# Remodelling a Nanobody's CDR3 Against a PepSY-Type Domain

The target is the peptidase propeptide and YPEB domain-containing protein from *Thalassobaculum*.

Target sequence: MIRTTLLAASFAAVLATAAFASDLTLGTVLGTTPEAVSAALTEAGYTVQKHEREHGRIEVKATREGKRYEIKVDATSGAVTAIELDD

Starting nanobody: QVQLVESGGGLVQAGGSLRLSCAASRRLDSLYLVAWFRQAPGKEREFVAKIIISDGSTTYGDSVKGRFTISRDKGKNTVYLQMDSLKPEDTAVYYCAAFEVEYRRGGIKAYLYWGQGTQVTVSS

In silico complex, binder last:
Amino acid sequence: MIRTTLLAASFAAVLATAAFASDLTLGTVLGTTPEAVSAALTEAGYTVQKHEREHGRIEVKATREGKRYEIKVDATSGAVTAIELDD
Amino acid sequence: QVQLVESGGGLVQAGGSLRLSCAASRRLDSLYLVAWFRQAPGKEREFVAKIIISDGSTTYGDSVKGRFTISRDKGKNTVYLQMDSLKPEDTAVYYCAAFEVEYRRGGIKAYLYWGQGTQVTVSS
């Protein structure tokens, strides 16, 4: 009862927050560490499953609106360099 | 391949102005966006400003809003950064970067090109 109401309110709050998220585009600056990038993506309405840093690049697998994405970020600038469906 | 050459850096007193130029080796219309970043010694490279080449829309970092203006001149294949009301905290090497887009099935990807950087030093 109370837990179900809290879950519904949480989903509504998450959806409302996602509705204010800006579109993710190439050149959006998210951050220069995997943790900063993941936090920025979470704030933009993504659910982050995995992140890692390799060869001057941060790669994140994340889901939004039922779709899985791979998002790549240049680690020097913190800017998004790829947004691709992961399937 | 895109080559970028920055110019216009130098020494200036606080409160002064400088204009940086980023000359591209290809038509600006072939690029998605051009951006300025800066890096002070011992710090991470920081976003300053970007401009979307097709429509001229701009975005600024919080520390420079109201003081810096990014613009483009497609005829000269050059992007500018007008820096006004300069502060000692603006001292850094300024880099321009260009994003060349490759549209892909299921996504969008950019090739990222960097210039060599130009030093800006703001004395108190």
């Amino acid at each position: 009862m109370i837990r179900t109401t809290l879950l519904a309110a949480s989903f509504a709050a998450v959806l409302a927050t996602a509705a204010f998220a800006s579109d993710l585009t190439l050149g959006t600056v998210l951050g220069t560490t995997p943790e900063a990038v993941s936090a920025a993506l979470t704030e933009a309405g993504y659910t982050v499953q995995k992140h890692e840093r390799e060869h001057g690049r941060i790669e994140v697998k994340a889901t939004r609106e039922g779709k899985r994405y791979e998002i790549k970020v240049d680690a020097t600038s913190g800017a998004v360099t790829a947004i691709e469906l992961d399937d | 391949q895109v080559q970028l050459v920055e110019s216009g850096g130098g020494l200036v007193q606080a409160g002064g102005s400088l204009r940086l130029s980023c000359a591209a080796s290809r038509r600006l219309d072939s690029l998605y966006l051009v951006a300025w970043f800066r890096q002070a010694p011992g710090k991470e490279r920081e976003f300053v400003a970007k401009i979307i080449i097709s429509d001229g829309s701009t975005t600024y970092g919080d520390s420079v809003k109201g003081r810096f203006t990014i613009s483009r001149d497609k005829g000269k294949n050059t992007v500018y950064l007008q820096m006004d009301s300069l502060k000692p905290e603006d001292t850094a090497v300024y880099y321009c970067a260009a994003f060349e887009v490759e549209y892909r099935r299921g996504g969008i990807k950019a090739y990222l090109y960097w210039g060599q950087g130009t030093q800006v030093t703001v004395s108190s």

All structures and all comparisons of binding described here are computed predictions; none comes from a laboratory measurement.

## CDR3 alongside the target's strand

The first variant carries K109Q. Counting straight along the chain, K109 lies in CDR3, where its side chain rests against the target's A82. The substitution removes a positive charge but keeps a fairly long, polar side chain. The variant is expected to bind about as well as the starting design, which therefore stays in place. Q109 still rests against A82, though the binder's A110 loses its contact with the target's L26. The charge itself probably matters little here.

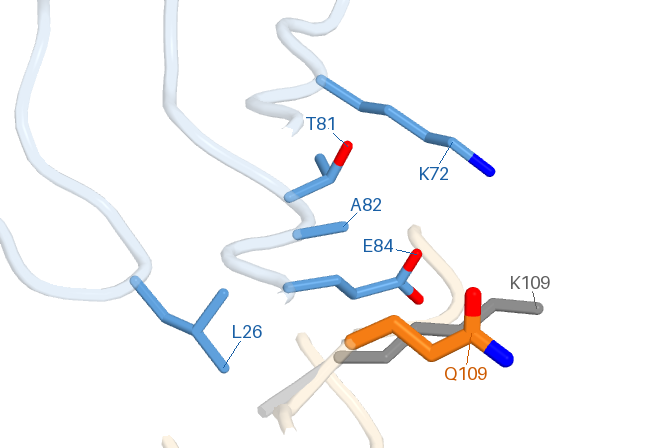
K109Q, with the old side chain in gray, the new one in orange and target residues including L26, A82 and E84 in blue. Each close-up shows one of several predicted models, with close polar atoms joined by dashes; the description keeps to bonds found in a majority of the models.

The next variant combines I108V/K109I. I108 touches the target's L26 and I83, and its backbone hydrogen-bonds with the backbone of I83; its neighbour K109 lies against A82. This variant is expected to be a stronger binder, and both substitutions are carried forward. V108 keeps L26 and the backbone bond but gives up side-chain contact with I83. I109 covers A82 and also reaches E84, while A110 gains contact with T81. An uncharged, greasy side chain may suit A82 better than lysine does, but the pair was tested together, so neither change can claim the gain.

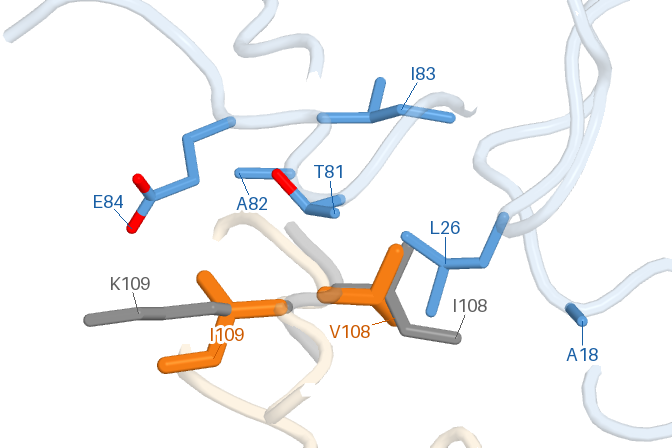
I108V/K109I, with the old binder laid onto the new pose, near target residues L26, A82, I83 and E84.

G107P/A110G comes next, on that improved background. G107 only grazes the target's I83 and E84. A110 touches L26 and T81, and its backbone pairs with that of T81. The variant is expected to be a far weaker binder, so the best design so far is unchanged. The model no longer gives a placement that can be trusted, so the new contacts cannot be read. Proline stiffens a chain and glycine loosens it, and either effect could disturb this stretch; the pair does not say which matters.

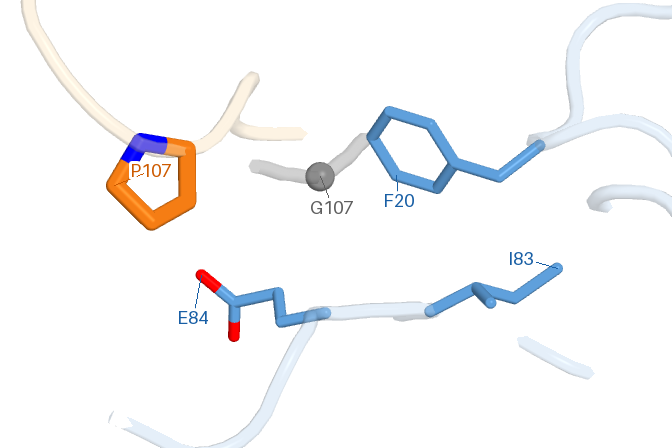
G107P, laid onto the earlier design's pose, beside target residues F20, I83 and E84.

A single substitution, V108P, returns to the residue that touches L26 and shares a backbone hydrogen bond with I83. It is expected to be a weaker binder and is not kept. P108 still meets L26, but the bond to I83 is gone. So are the salt bridge from the binder's R104 to E84, the backbone bond between G106 and L85, and the contact of I109 with A82. Y32 gains a side-chain hydrogen bond to the backbone of L26, and W114 gains contact with T76, apparently too little to compensate. Proline is poorly suited to backbone hydrogen bonding, which probably explains the loss at I83.

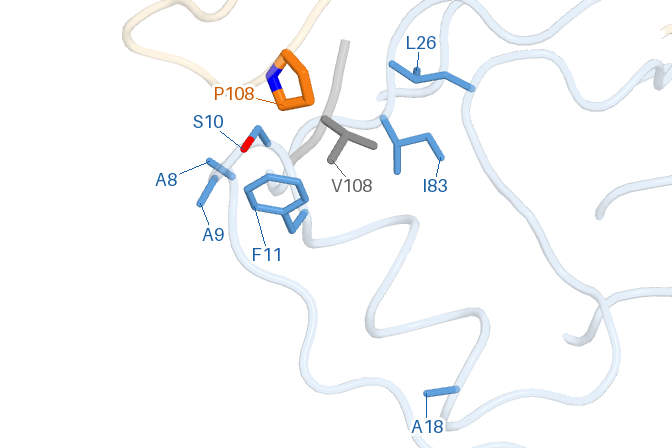
V108P, with target residues L26, I83 and A18 among those drawn.

## CDR1 and the CDR3 residues around it

In CDR1, Y32 lays its aromatic ring against the target's L26. The substitution Y32I swaps that ring for a smaller, branched aliphatic side chain. The variant is expected to be a far weaker binder, and Y32 stays. No reliable pose remains from which to read contacts. Isoleucine is greasy too, so the likely loss is the tyrosine's size, its ring or its polar hydroxyl; this one change cannot separate them.

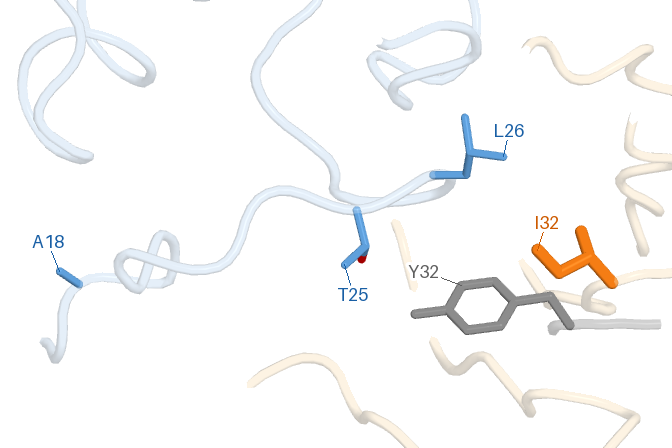
Y32I, near target residues T25, L26 and A18.

F99M/I109Y changes two places in CDR3. F99, near its start, touches G27 and A79 of the target; I109 covers A82 and E84. Together the substitutions are expected to make a far weaker binder, and neither is carried forward. The modelled arrangement is too uncertain to show what M99 and Y109 would touch. Methionine lacks the aromatic ring of phenylalanine, and tyrosine is bulkier than isoleucine, so either change could be at fault.

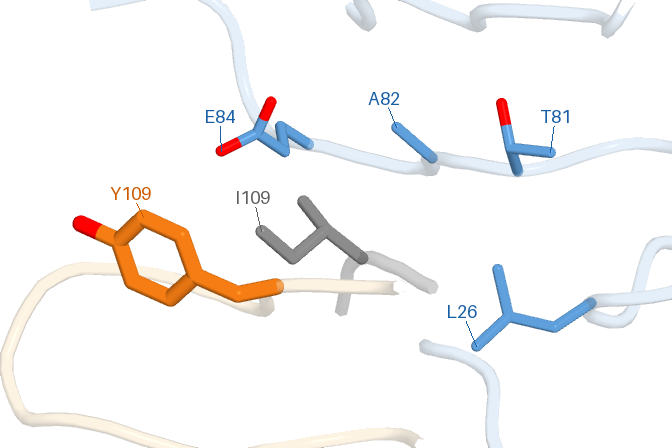
I109Y, laid onto the earlier design's pose, near target residues L26, T81, A82 and E84.

Y32W/V108F enlarges two side chains that both touch L26, one from CDR1 and one from CDR3; V108 also holds its backbone bond to I83. The double variant is expected to be a far weaker binder, so Y32 and V108 remain. Once more, the predicted pose is not dependable enough to list contacts. Two larger aromatic groups may crowd the space around L26, though the result does not show whether one alone would do so.

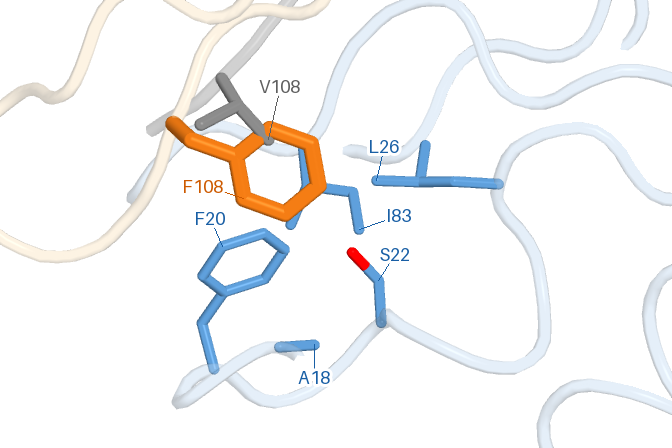
V108F, with target residues F20, L26 and I83 among those drawn.

## The centre of CDR3

V108M tests a longer, more flexible side chain at the position that meets L26 and pairs with the backbone of I83. It is expected to be a weaker binder, and valine is retained. M108 makes the same listed contacts as V108, including the backbone bond, so the contacts do not explain the drop. The extra length may simply fit less comfortably.

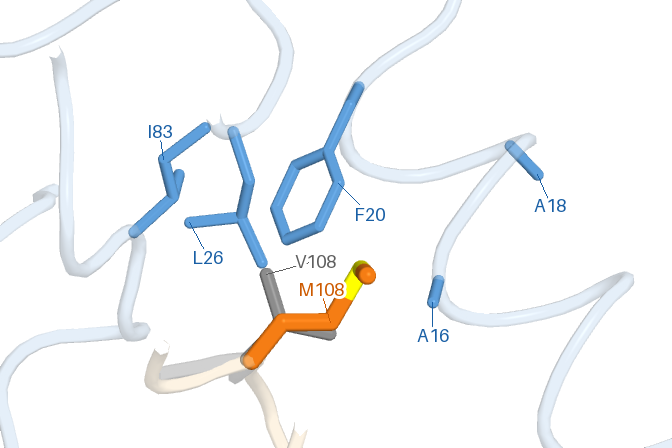
V108M, near target residues A18, F20, L26 and I83.

F99I/G106S pairs the start of CDR3 with its middle. F99 touches G27 and A79, while the backbone of G106 hydrogen-bonds with that of L85. This variant is expected to be a far weaker binder, and the best design so far stands. Its pose is unreliable, so the fate of those contacts is unknown. Isoleucine, like methionine in the earlier pair, has no aromatic ring to offer at position 99, but the serine at 106 could also contribute.

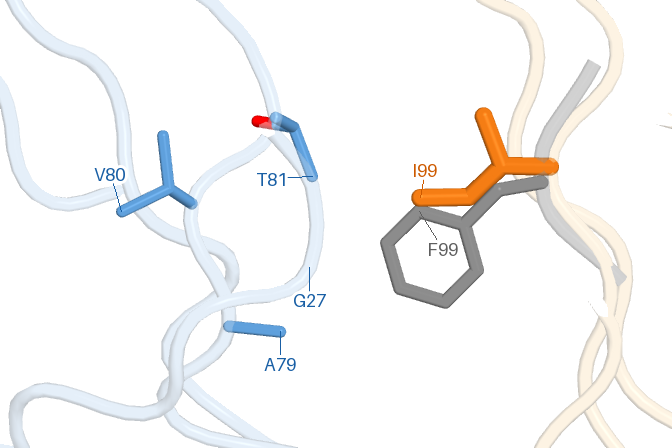
F99I, laid onto the earlier design's pose, near target residues G27, A79, V80 and T81.

G106E/A110Y puts an acidic side chain at 106, where the backbone bonds to L85, and a large aromatic one at 110, where alanine touches L26 and T81 and its backbone pairs with T81. The variant is expected to be a far weaker binder; both original residues stay. The model offers no trustworthy interface to inspect. Glutamate's negative charge could be unwelcome near the target's acidic E84, and tyrosine's bulk could be awkward beside L26, but the two effects cannot be told apart.

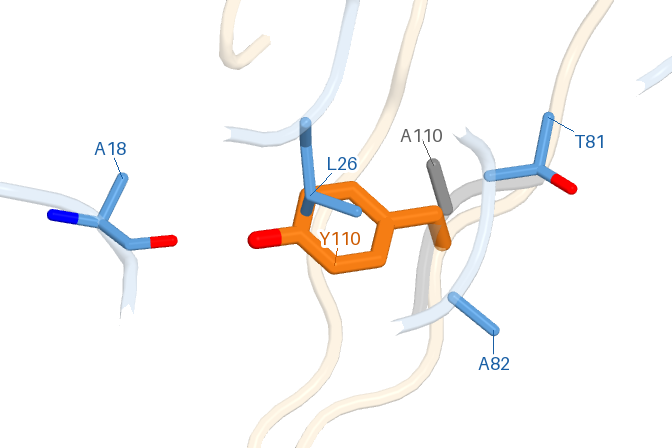
A110Y, laid onto the earlier design's pose, near target residues A18, L26, T81 and A82.

V108R places a long, positively charged side chain where valine touches L26 and its backbone bonds to I83. It is expected to be a far weaker binder and is set aside. The backbone bond to I83 survives, but the contact with L26 does not. A charged group is probably a poor partner for that greasy leucine.

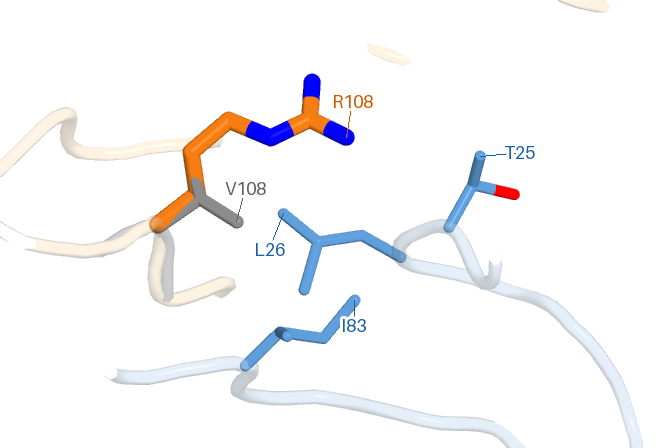
V108R, with the old binder laid onto the new pose, near target residues T25, L26 and I83.

G106L/A110Q revisits two positions whose backbones bond to the target, G106 to L85 and A110 to T81; A110 also touches L26 and T81 directly. The pair is expected to be a far weaker binder, and neither substitution is adopted. With no secure pose, the new contacts stay unknown. Both side chains are much larger than those they replace, which may be the difficulty, though the blame cannot be divided.

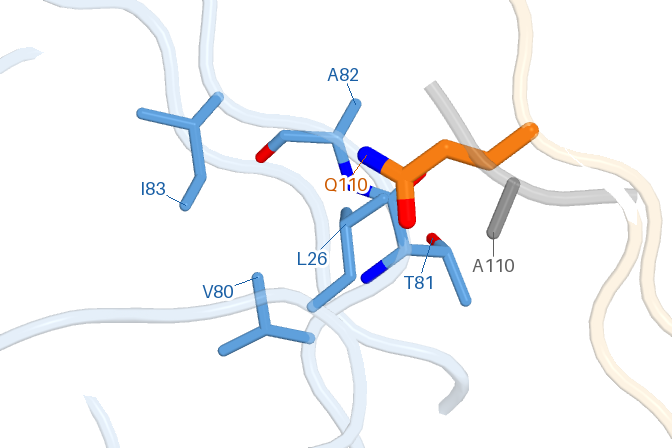
A110Q, laid onto the earlier design's pose, near target residues L26, T81, A82 and I83.

## The CDR1 edge and the turn of CDR3

L33, next to Y32 in CDR1, has only marginal contact with the target's L26 and G27. L33F gives it a larger, aromatic side chain. The variant is expected to be a far weaker binder, so leucine stays. The prediction does not settle on a clear pose. Since L33 touches so little of the target, its contacts do not account for so large an effect; phenylalanine's extra bulk may disturb the surrounding residues.

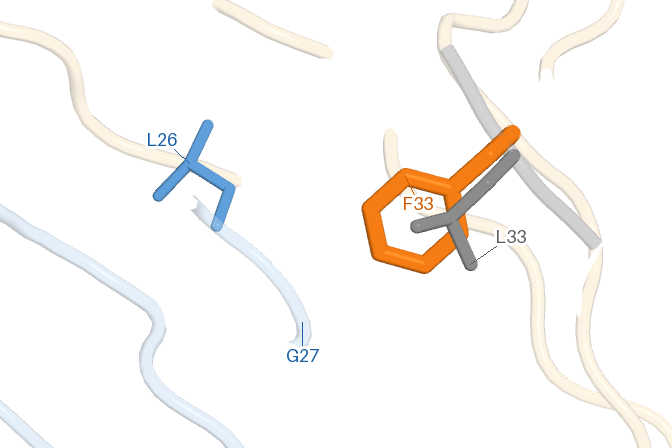
L33F, near target residues L26 and G27.

G106N/I109V alters two CDR3 residues near the end of the target's strand. The backbone of G106 bonds to that of L85, and I109 covers A82 and E84. The double variant is expected to be a stronger binder and becomes the best design so far, with N106 and V109 both carried forward. N106 keeps the backbone bond, adds a side-chain hydrogen bond to the backbone of L85, and touches E84. V109 keeps E84 but gives up A82. Asparagine's small polar side chain is a plausible source of the gain, although valine may share in it.

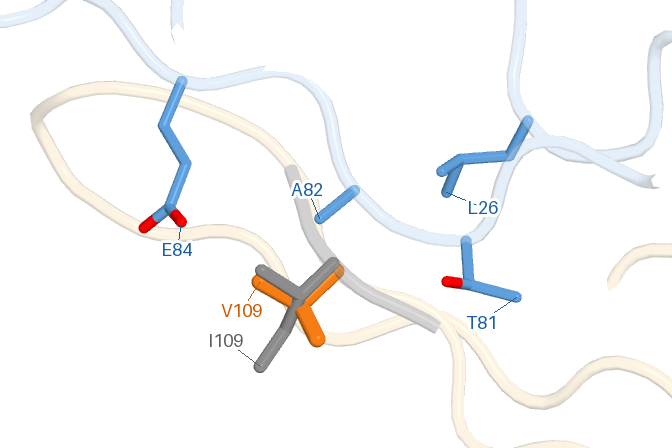
I109V, near target residues L26, T81, A82 and E84.

On this new background, G107F/A110L adds bulk at two neighbouring places. G107 brushes I83 and E84; A110 touches L26 and T81 and bonds to the T81 backbone. The variant is expected to be a far weaker binder, and G107 and A110 are kept. Its contacts cannot be read with confidence. Leucine is as greasy as this spot could ask for, so size is the likelier problem if position 110 is responsible, but phenylalanine at 107 could equally be the cause.

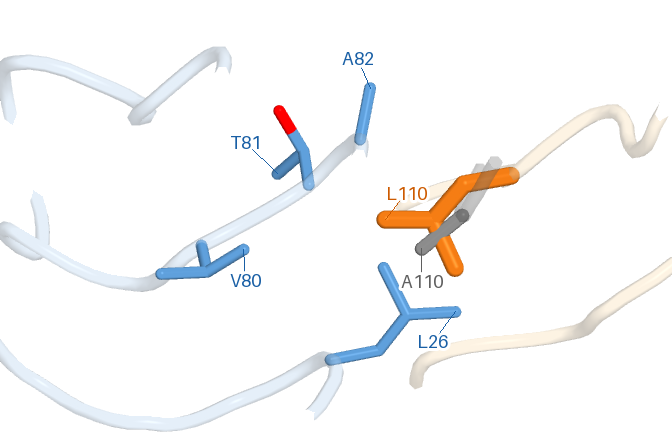
A110L, laid onto the earlier design's pose, near target residues L26, V80, T81 and A82.

## The first half of CDR3

V101L/G107E joins a slightly larger aliphatic side chain at 101, where valine touches L26, to an acidic one at 107, where glycine just reaches I83 and E84. It is expected to be a far weaker binder, and both changes are dropped. No firm pose is predicted. Glutamate would bring negative charge close to the target's own E84, a likely source of repulsion, yet the leucine at 101 cannot be cleared.

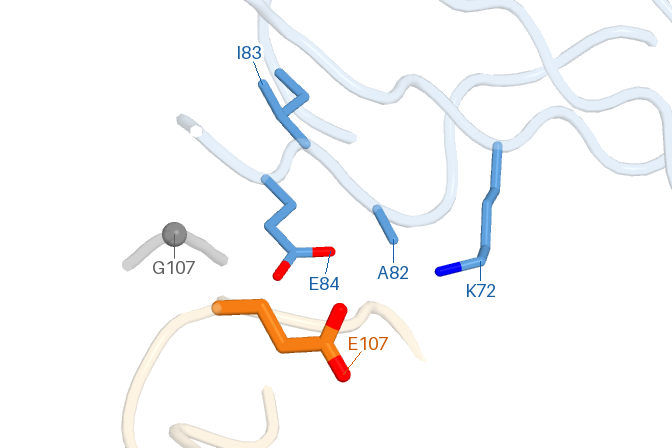
G107E, near target residues K72, A82, I83 and E84.

V101A trims the same valine, which rests on L26, to a single methyl group. The variant is expected to be a stronger binder, and A101 is carried forward. A101 now hardly meets L26, so the contacts do not explain the gain. Relief of crowding is one possibility.

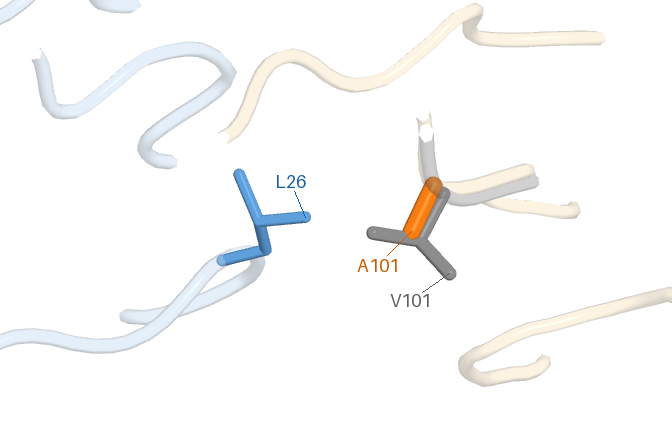
V101A, near target residue L26.

## What this target wants from a binder

The best design overall is this last one, which carries V101A/G106N/I108V/K109V relative to the start and is expected to be a far stronger binder than the starting nanobody.

Final nanobody: QVQLVESGGGLVQAGGSLRLSCAASRRLDSLYLVAWFRQAPGKEREFVAKIIISDGSTTYGDSVKGRFTISRDKGKNTVYLQMDSLKPEDTAVYYCAAFEAEYRRNGVVAYLYWGQGTQVTVSS

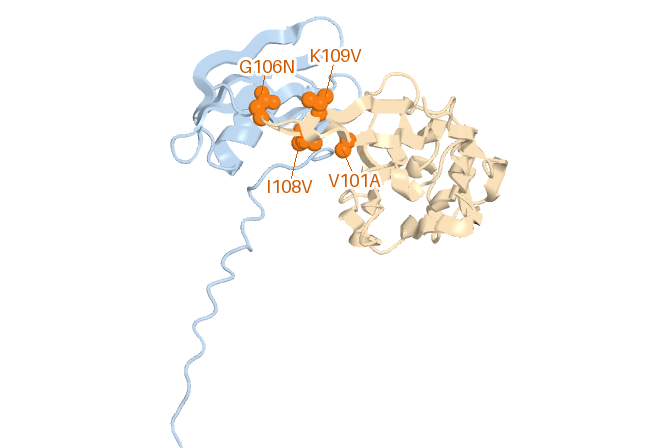
The whole final complex, with the target in pale blue, the binder in pale orange and the side chains that differ from the start as orange spheres.

The predictions favor a CDR3 that runs along the target's strand from T81 to L85, held by backbone hydrogen bonds from binder residues 106, 108 and 110 to L85, I83 and T81. Position 108 favors a compact, greasy side chain: valine is preferred over proline, methionine and especially arginine. At 109, small aliphatic residues appear in both improved pairs, while lysine and glutamine come out alike. Position 106 appears to welcome asparagine, though its gain arrived together with I109V.

Around the target's L26, the predictions favor keeping Y32 and L33 in CDR1 and a small alanine at 101. Alanine at 110 and glycine at 107 are also best left alone, with some doubt, because every change there was made in a pair. The same caution applies to F99, whose ring sits against G27 and A79.

Other contacts were never varied, so their importance is untested: R104 forms a salt bridge with E84, the K50 side chain hydrogen-bonds to the backbone of G27, and E44 hydrogen-bonds to T32. Keeping them is the prudent choice. What the predictions most consistently disfavor is charge against L26, proline in the strand-pairing stretch, and added bulk where CDR3 lies close to the target.